# A nanobody interface with 6-carboxy-5,6,7,8-tetrahydropterin synthase

The starting design is a 126-residue nanobody that sits against bacterial 6-carboxy-5,6,7,8-tetrahydropterin synthase using all three binding loops, CDR1 to CDR3. All structures and outcomes here are computed predictions, not measurements.

Target sequence: MYISTKRFTGYPCTHRQWRDEGHCRFVHGYSREFSFWFKAKTLDEKGWVMDFGGFKEFKTFLDDTFDHTFLANADDPELPLFEEMHKKGIVKLRVLESVGMEGTSKFLHQKMNEYLDKKTGGRVYCFRVETRENEKNSGLYEEDKSGFSAV

Starting nanobody: QVQLQESGGGLVQAGGSLRLSCAASGRSFSDYTMGWYRQAPGKEREFVATIFRSGTTKYADSVKGRFTISRDNAKNTVYLQMNSLKPEDTAVYYCAAFVLLIGDSSGYSTRGVDYWGQGTQVTVSS

Here is the predicted structure of the unmutated complex.
């Protein structure tokens, strides 16, 4: 089993944890970073798990989702206000079911594996994603897949 | 990959009702937010309604109070109940699967959609 990694950096976005009773309930921002762990049973013809120059379309998706955007929970009671802010050009609204680091990692795990299925026909699998909010904190999502499971 | 197939379209008089269905096959349906978009002749495809995996719903202003979206995860099916239909509701209705909504000036952009159905025609006569 071969493993390789890719990191994408420089994603300034804002969000809030509307259920939080502390300061995370206020809108705040981080320059998010995303790390992906890939595995494959075989290398490609160049001896790689994945050609890292081949992530152009995925990077475009990350840029559209996380670059200068406001991430709102689908169930945030203030969503109508955020929709108005978007209409007035104040935010670039993106609505997700989870906007925290762990939920973003699960979201990106799904999106990356959809991408890899199309690009590699299932030869490459992403088993772990990390969303980092700063140098101290991150959230991870990890999921095993049949035929790629570790001991 | 997800394949989506709509049904239940047709011709109906103004004030009438229709129920659209969208059957999903392939990947787990429960991993996606589901929605409906529509496209009238000569116009761009526009957001109609969405139902998140949590069951939370959102509607375009033009259909609020008249349309109801629902989902049945056991049957891999999403529904659009359309009541009090108007001639301006005439369009091809598309089922959509996605995990992200992108705001735009008309509501929610088609750019966020991962998978589309083939569409079903709804025609509302005056």
């Amino acid at each position: 089993m071969y493993i390789s990694t890719k990191r994408f950096t420089g994603y300034p976005c804002t969000h809030r944890q509307w259920r939080d009773e502390g300061h995370c309930r206020f809108v705040h921002g981080y320059s998010r970073e995303f790390s992906f762990w890939f595995k494959a049973k075989t290398l490609d013809e160049k001896g790689w798990v994945m050609d890292f120059g081949g992530f152009k379309e995925f990077k475009t998706f990350l840029d559209d989702t996380f670059d200068h955007t406001f991430l709102a929970n689908a169930d945030d009671p203030e969503l109508p206000l955020f929709e108005e802010m978007h209409k007035k050009g104040i935010v670039k609204l993106r609505v997700l079911e989870s906007v925290g680091m762990e939920g973003t990692s699960k979201f990106l795990h799904q999106k990356m594996n959809e991408y890899l299925d199309k690009k590699t026909g299932g030869r490459v699998y992403c088993f772990r994603v990390e969303t980092r909010e700063n140098e101290k904190n991150s959230g991870l999502y990890e999921e095993d897949k049949s035929g790629f499971s570790a001991v | 990959q997800v394949q989506l197939q709509e049904s239940g379209g047709g011709l109906v008089q103004a004030g009438g009702s229709l129920r659209l269905s969208c059957a999903a096959s392939g990947r787990s349906f429960s991993d996606y937010t589901m929605g409906w978009y529509r496209q009238a002749p000569g116009k761009e495809r526009e957001f109609v309604a969405t139902i998140f995996r949590s069951g939370t719903t959102k509607y375009a202003d033009s259909v609020k109070g008249r349309f109801t979206i629902s989902r049945d995860n056991a049957k891999n099916t999403v529904y659009l109940q359309m009541n009090s239909l108007k001639p301006e509701d005439t369009a091809v209705y598309y089922c959509a699967a996605f995990v992200l909504l992108i705001g735009d000036s008309s509501g929610y952009s088609t750019r966020g959609v991962d998978y589309w159905g083939q569409g079903t025609q709804v025609t509302v006569s005056s």

Numbering is sequential along each chain and follows no antibody scheme. In CDR3, Leu101 and Gly103 form backbone hydrogen bonds with Val95 and Leu93 of a target strand, while Val99 and Leu100 lie against the target helix bearing Phe107. The binder's Lys58 and Tyr108 meet target Glu83 on another helix. Binder Phe52 and Arg53 rest on target loop residue Glu97, and Tyr32 of CDR1 reaches target Glu114.

## CDR3 and the flanking helices

Trial 1 changes glycine 103 to aspartate and ranks lower than the starting design, which remains the parent, the best design so far. Asp103 keeps the backbone bond to target Leu93 and adds contact with Leu93 and His86, but other interactions disappear, including binder Leu101's packing against target Val95. A negative charge may be poorly suited to a site near the target's Glu83.

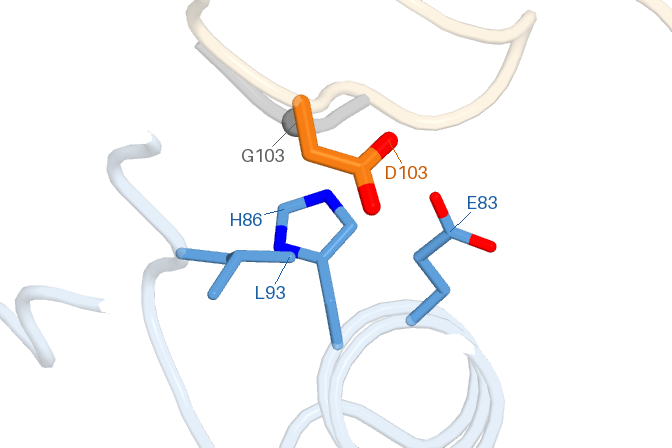
Glycine 103 to aspartate, with the old residue in gray, the new side chain in orange, and target Glu83, His86 and Leu93 in blue. Throughout, dashed lines are the polar contacts of just the one model drawn; some don't hold up in repeat predictions, and the text doesn't count them.

Trial 2, tyrosine 108 to arginine, is predicted to be very harmful and is set aside. The tyrosine hydrogen-bonds to target Glu83 and lays its ring against Glu83 and Val95. Arginine could in principle pair with the glutamate, yet the variant cannot be placed reliably on the target, suggesting that charge is no replacement for the ring.

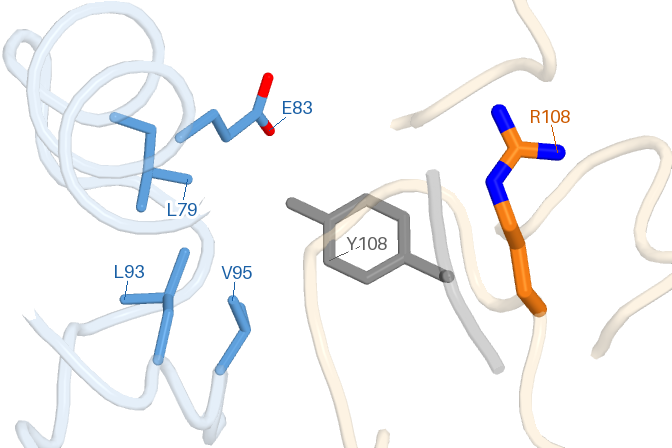
Tyrosine 108 to arginine, with target Leu79, Glu83, Leu93 and Val95.

In trial 3, valine 99 to leucine, the modelled interaction gets stronger. Valine touches target Phe107 and Lys111, and the longer leucine keeps both while reaching Gln110. It probably covers this helix face more fully, and the variant becomes the parent.

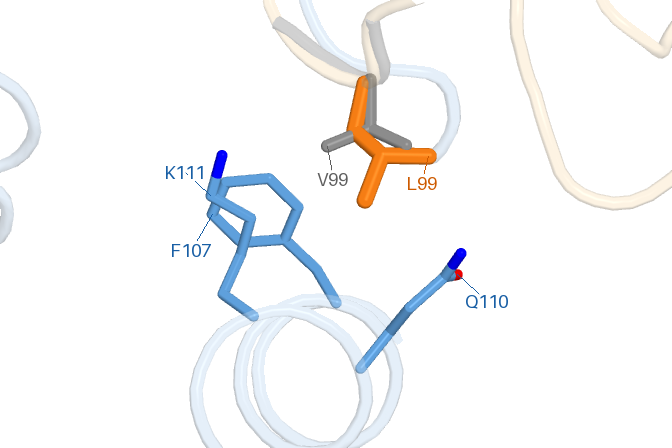
Valine 99 to leucine, with target Phe107, Gln110 and Lys111.

## The CDR2 face and the His86 edge

Trial 4 combines threonine 33 to serine, lysine 58 to arginine and glycine 103 to alanine, and ranks higher. Ser33 hydrogen-bonds to target Glu97, which threonine only grazes. Arg58 retains the contact with target Leu79 and the salt bridge to Glu83, and adds Pro80. The Ala103 methyl group settles against target His86 and Leu93 without introducing a charge. The trial cannot separate these contributions, and all three substitutions are carried forward.

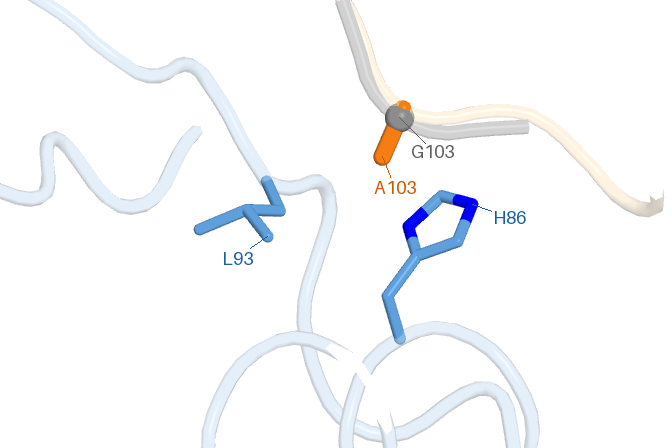
Glycine 103 to alanine, with target His86 and Leu93.

Trial 5 returns alanine 103 to glycine and is predicted to be harmless. Side-chain packing against target His86 and Leu93 is lost, but the backbone hydrogen bonds to both survive. The previous gain therefore probably owes more to position 33, position 58 or both. The parent keeps Ala103.

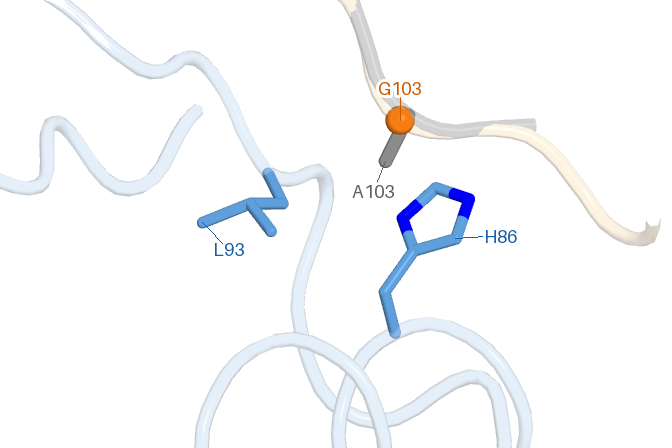
Alanine 103 to glycine, with target His86 and Leu93.

With threonine 56 to valine, trial 6 ranks about level with the parent. Threonine skims target Ala74 and Asp75, whereas the similarly sized valine rests on Asp75. Trading a hydroxyl for a methyl seems to matter little here, and Thr56 stays.

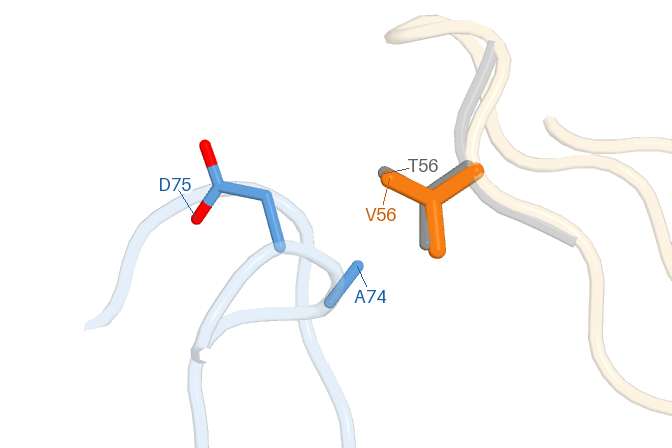
Threonine 56 to valine, with target Ala74 and Asp75.

Trial 7, arginine 58 to isoleucine, is predicted to be helpful and supplies the new parent. Isoleucine gives up the salt bridge to target Glu83 and the contact with Pro80, keeping only Leu79. Nearby, binder Arg53 and Ser54 gain polar bonds to target Glu97, while binder Ser33 loses its own. A compact nonpolar side chain may suit Leu79 better than a long charged one, although the rearranged CDR2 contacts could also contribute.

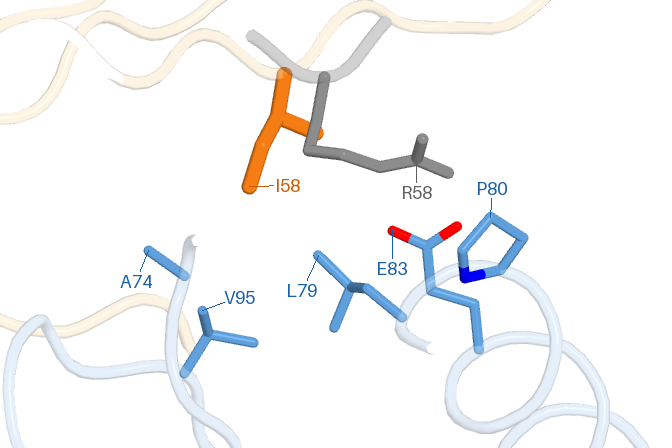
Arginine 58 to isoleucine, with target Ala74, Leu79, Pro80, Glu83 and Val95.

## The strand pairing and its surroundings

Trial 8 changes leucine 101 to tyrosine, and the modelled interaction gets much weaker. Both residues pair with the backbone of target Val95 and lie against that residue, so the contacts do not explain the loss. The larger ring may simply fit less well. Leu101 is retained.

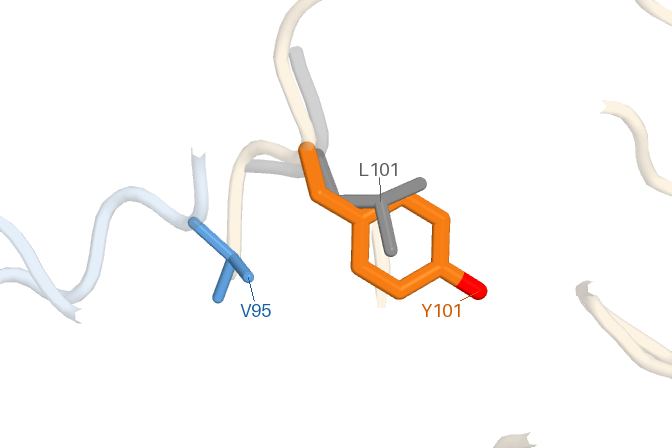
Leucine 101 to tyrosine, with target Val95.

Trial 9 joins aspartate 31 to asparagine, phenylalanine 52 to lysine and leucine 101 to aspartate in one variant, which ranks far lower and is dropped. In the parent, Asp31 has a backbone hydrogen bond with target Gln110, Phe52 covers target Ala74 and Glu97, and Leu101 sits on target Val95. The variant has no dependable binding arrangement. Placing charges at two nonpolar positions is a plausible cause, but no single substitution can be blamed.

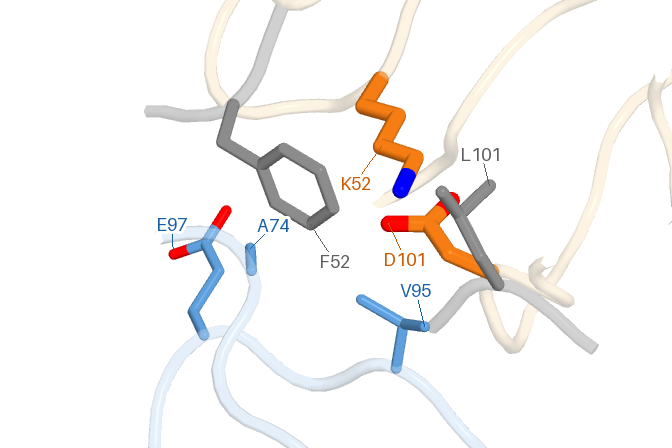
Leucine 101 to aspartate and phenylalanine 52 to lysine, with target Ala74, Val95 and Glu97.

In trial 10, leucine 101 to isoleucine, isoleucine 102 to arginine and serine 105 to phenylalanine are together predicted to be very harmful. Ile101 holds the backbone bond to target Val95 but loses the packing. Arg102 gains a salt bridge to target Asp64, yet brings a positive charge against target Arg94, where isoleucine is neutral. Phe105 leans on target His86, which serine hardly reaches. Lost packing and repulsion may outweigh the additions, and none is kept.

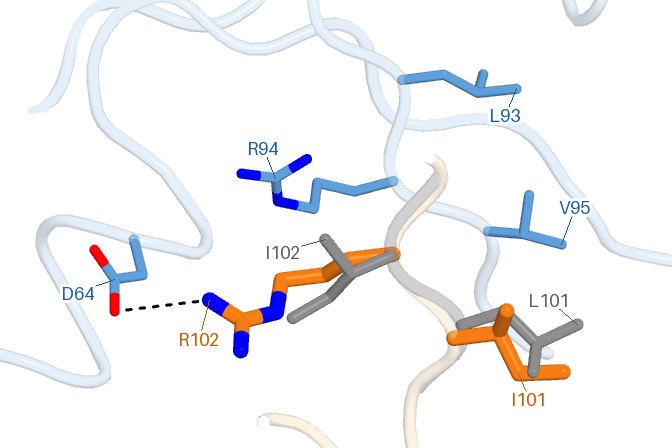
Isoleucine 102 to arginine and leucine 101 to isoleucine, with target Asp64, Leu93, Arg94 and Val95.

Trial 11, comprising tyrosine 32 to lysine, serine 54 to tyrosine and leucine 99 to valine, ranks lower and leaves the parent unchanged. Lys32 replaces a hydrogen bond and ring contact at target Glu114 with a salt bridge. Tyr54 keeps only the backbone bond to target Glu97, and Val99 no longer reaches target Gln110. Reversing trial 3 likely explains at least part of the decline.

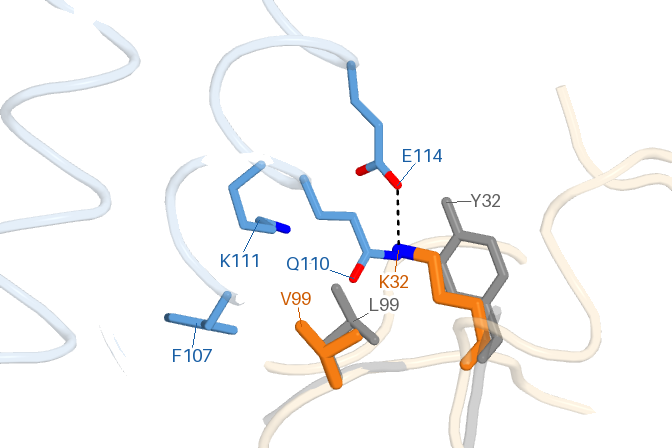
Leucine 99 to valine and tyrosine 32 to lysine, with target Phe107, Gln110, Lys111 and Glu114.

Trial 12 makes the substitution leucine 101 to isoleucine alone, and the modelled interaction gets weaker. This time both the backbone bond and the packing at target Val95 persist, leaving no evident cause. Branching next to the backbone may fit less well than leucine's shape, which the parent keeps. The larger loss in trial 10 suggests that its other substitutions add a cost.

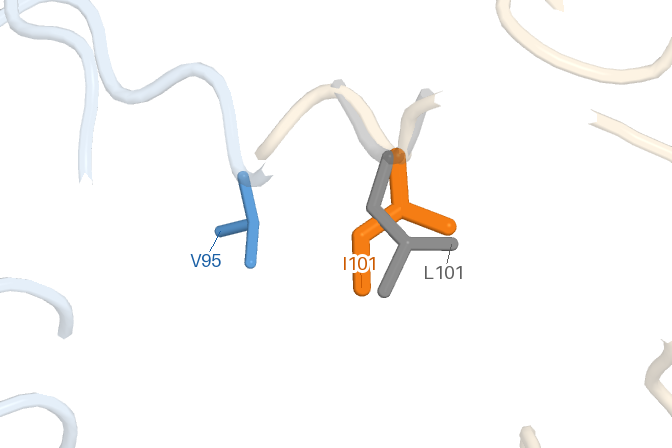
Leucine 101 to isoleucine, with target Val95.

## Around target Glu97 and Asp64

Arginine 53 to leucine, in trial 13, is predicted to be harmless. The salt bridge and packing at target Glu97 give way to a backbone hydrogen bond, and binder Phe52 picks up target Leu96. The salt bridge thus appears dispensable, although the parent retains Arg53.

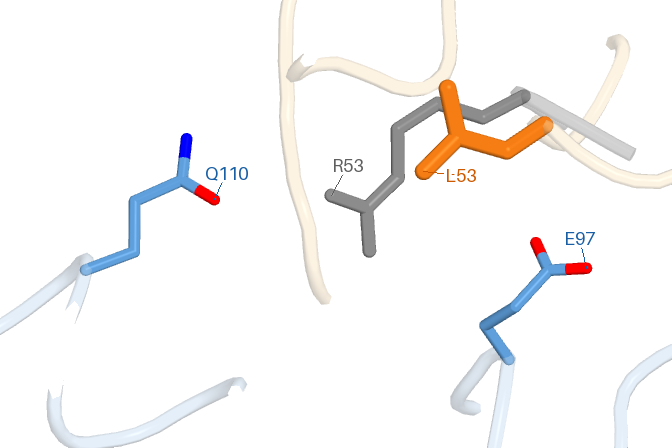
Arginine 53 to leucine, with target Glu97 and Gln110.

Trial 14 combines serine 33 to threonine, leucine 101 to tyrosine and arginine 111 to lysine, and ranks far lower. Tyr101 stays on target Val95 and adds a hydrogen bond to Glu83. Lys111 preserves the salt bridge to target Asp64 while avoiding the like charge of Arg94. Thr33 makes no lasting contact, and binder Phe52 and Ser54 lose hold of target Glu97. Given trial 8, Tyr101 is the likeliest cause, and the set is discarded.

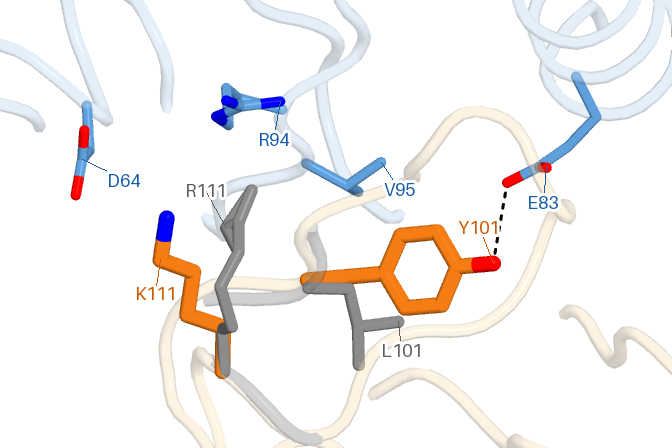
Leucine 101 to tyrosine and arginine 111 to lysine, with target Asp64, Glu83, Arg94 and Val95.

Trial 15, leucine 100 to tryptophan, is predicted to be harmful, so Leu100 stays. Leucine nestles among target Thr65, Arg94, Leu96 and Phe107, and tryptophan touches these as well as Phe61 and Asp64. The wider contact brings no benefit, perhaps because the indole ring is too bulky for the site.

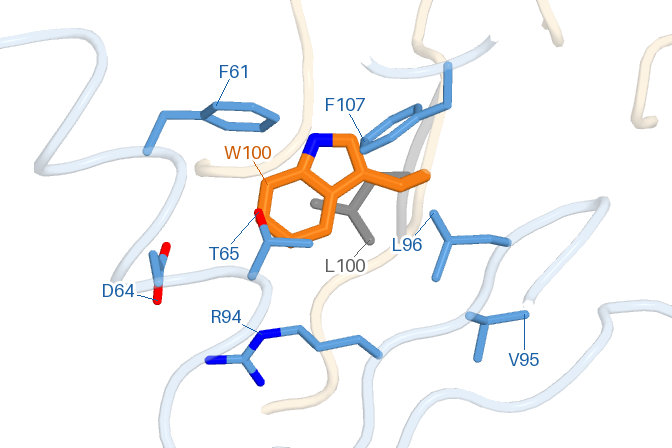
Leucine 100 to tryptophan, with target Phe61, Asp64, Thr65, Arg94, Val95, Leu96 and Phe107.

## The interface as a whole

The best design comes from trial 7 and ranks far higher than the start. It carries threonine 33 to serine, lysine 58 to isoleucine, valine 99 to leucine and glycine 103 to alanine, and its interface is predicted with confidence.

Final nanobody: QVQLQESGGGLVQAGGSLRLSCAASGRSFSDYSMGWYRQAPGKEREFVATIFRSGTTIYADSVKGRFTISRDNAKNTVYLQMNSLKPEDTAVYYCAAFLLLIADSSGYSTRGVDYWGQGTQVTVSS

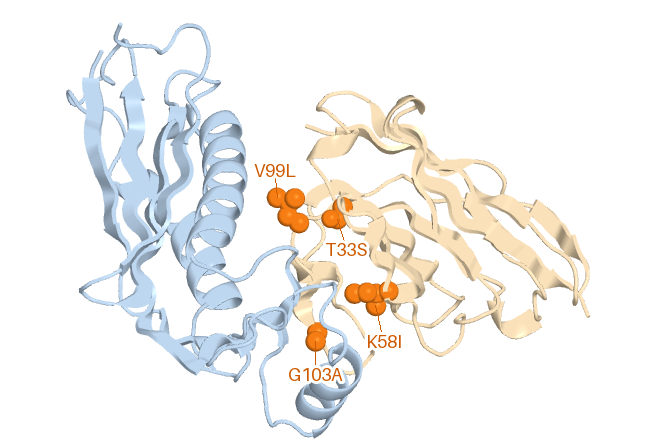
The final complex, with the target in pale blue, the binder in pale orange and side chains that differ from the start as orange spheres.

The predictions favor a binder whose CDR3 pairs with the backbone of target Leu93 and Val95 and presents leucines at positions 99, 100 and 101. They also favor keeping Tyr108 over target Glu83 and Val95, and placing isoleucine at binder position 58 against target Leu79. Binder Tyr32, Phe52, Ser54 and Ile102 look worth preserving, although they are varied only in combinations. There is more freedom at binder positions 53 and 56, and position 103 accepts glycine or alanine.

The predictions disfavor tyrosine or even isoleucine at binder position 101, tryptophan at 100, aspartate at 103 and arginine at 108, and less certainly charges at 52, 101 and 102. On this surface, nonpolar side chains of suitable shape are expected to do more for binding than extra bulk or additional salt bridges.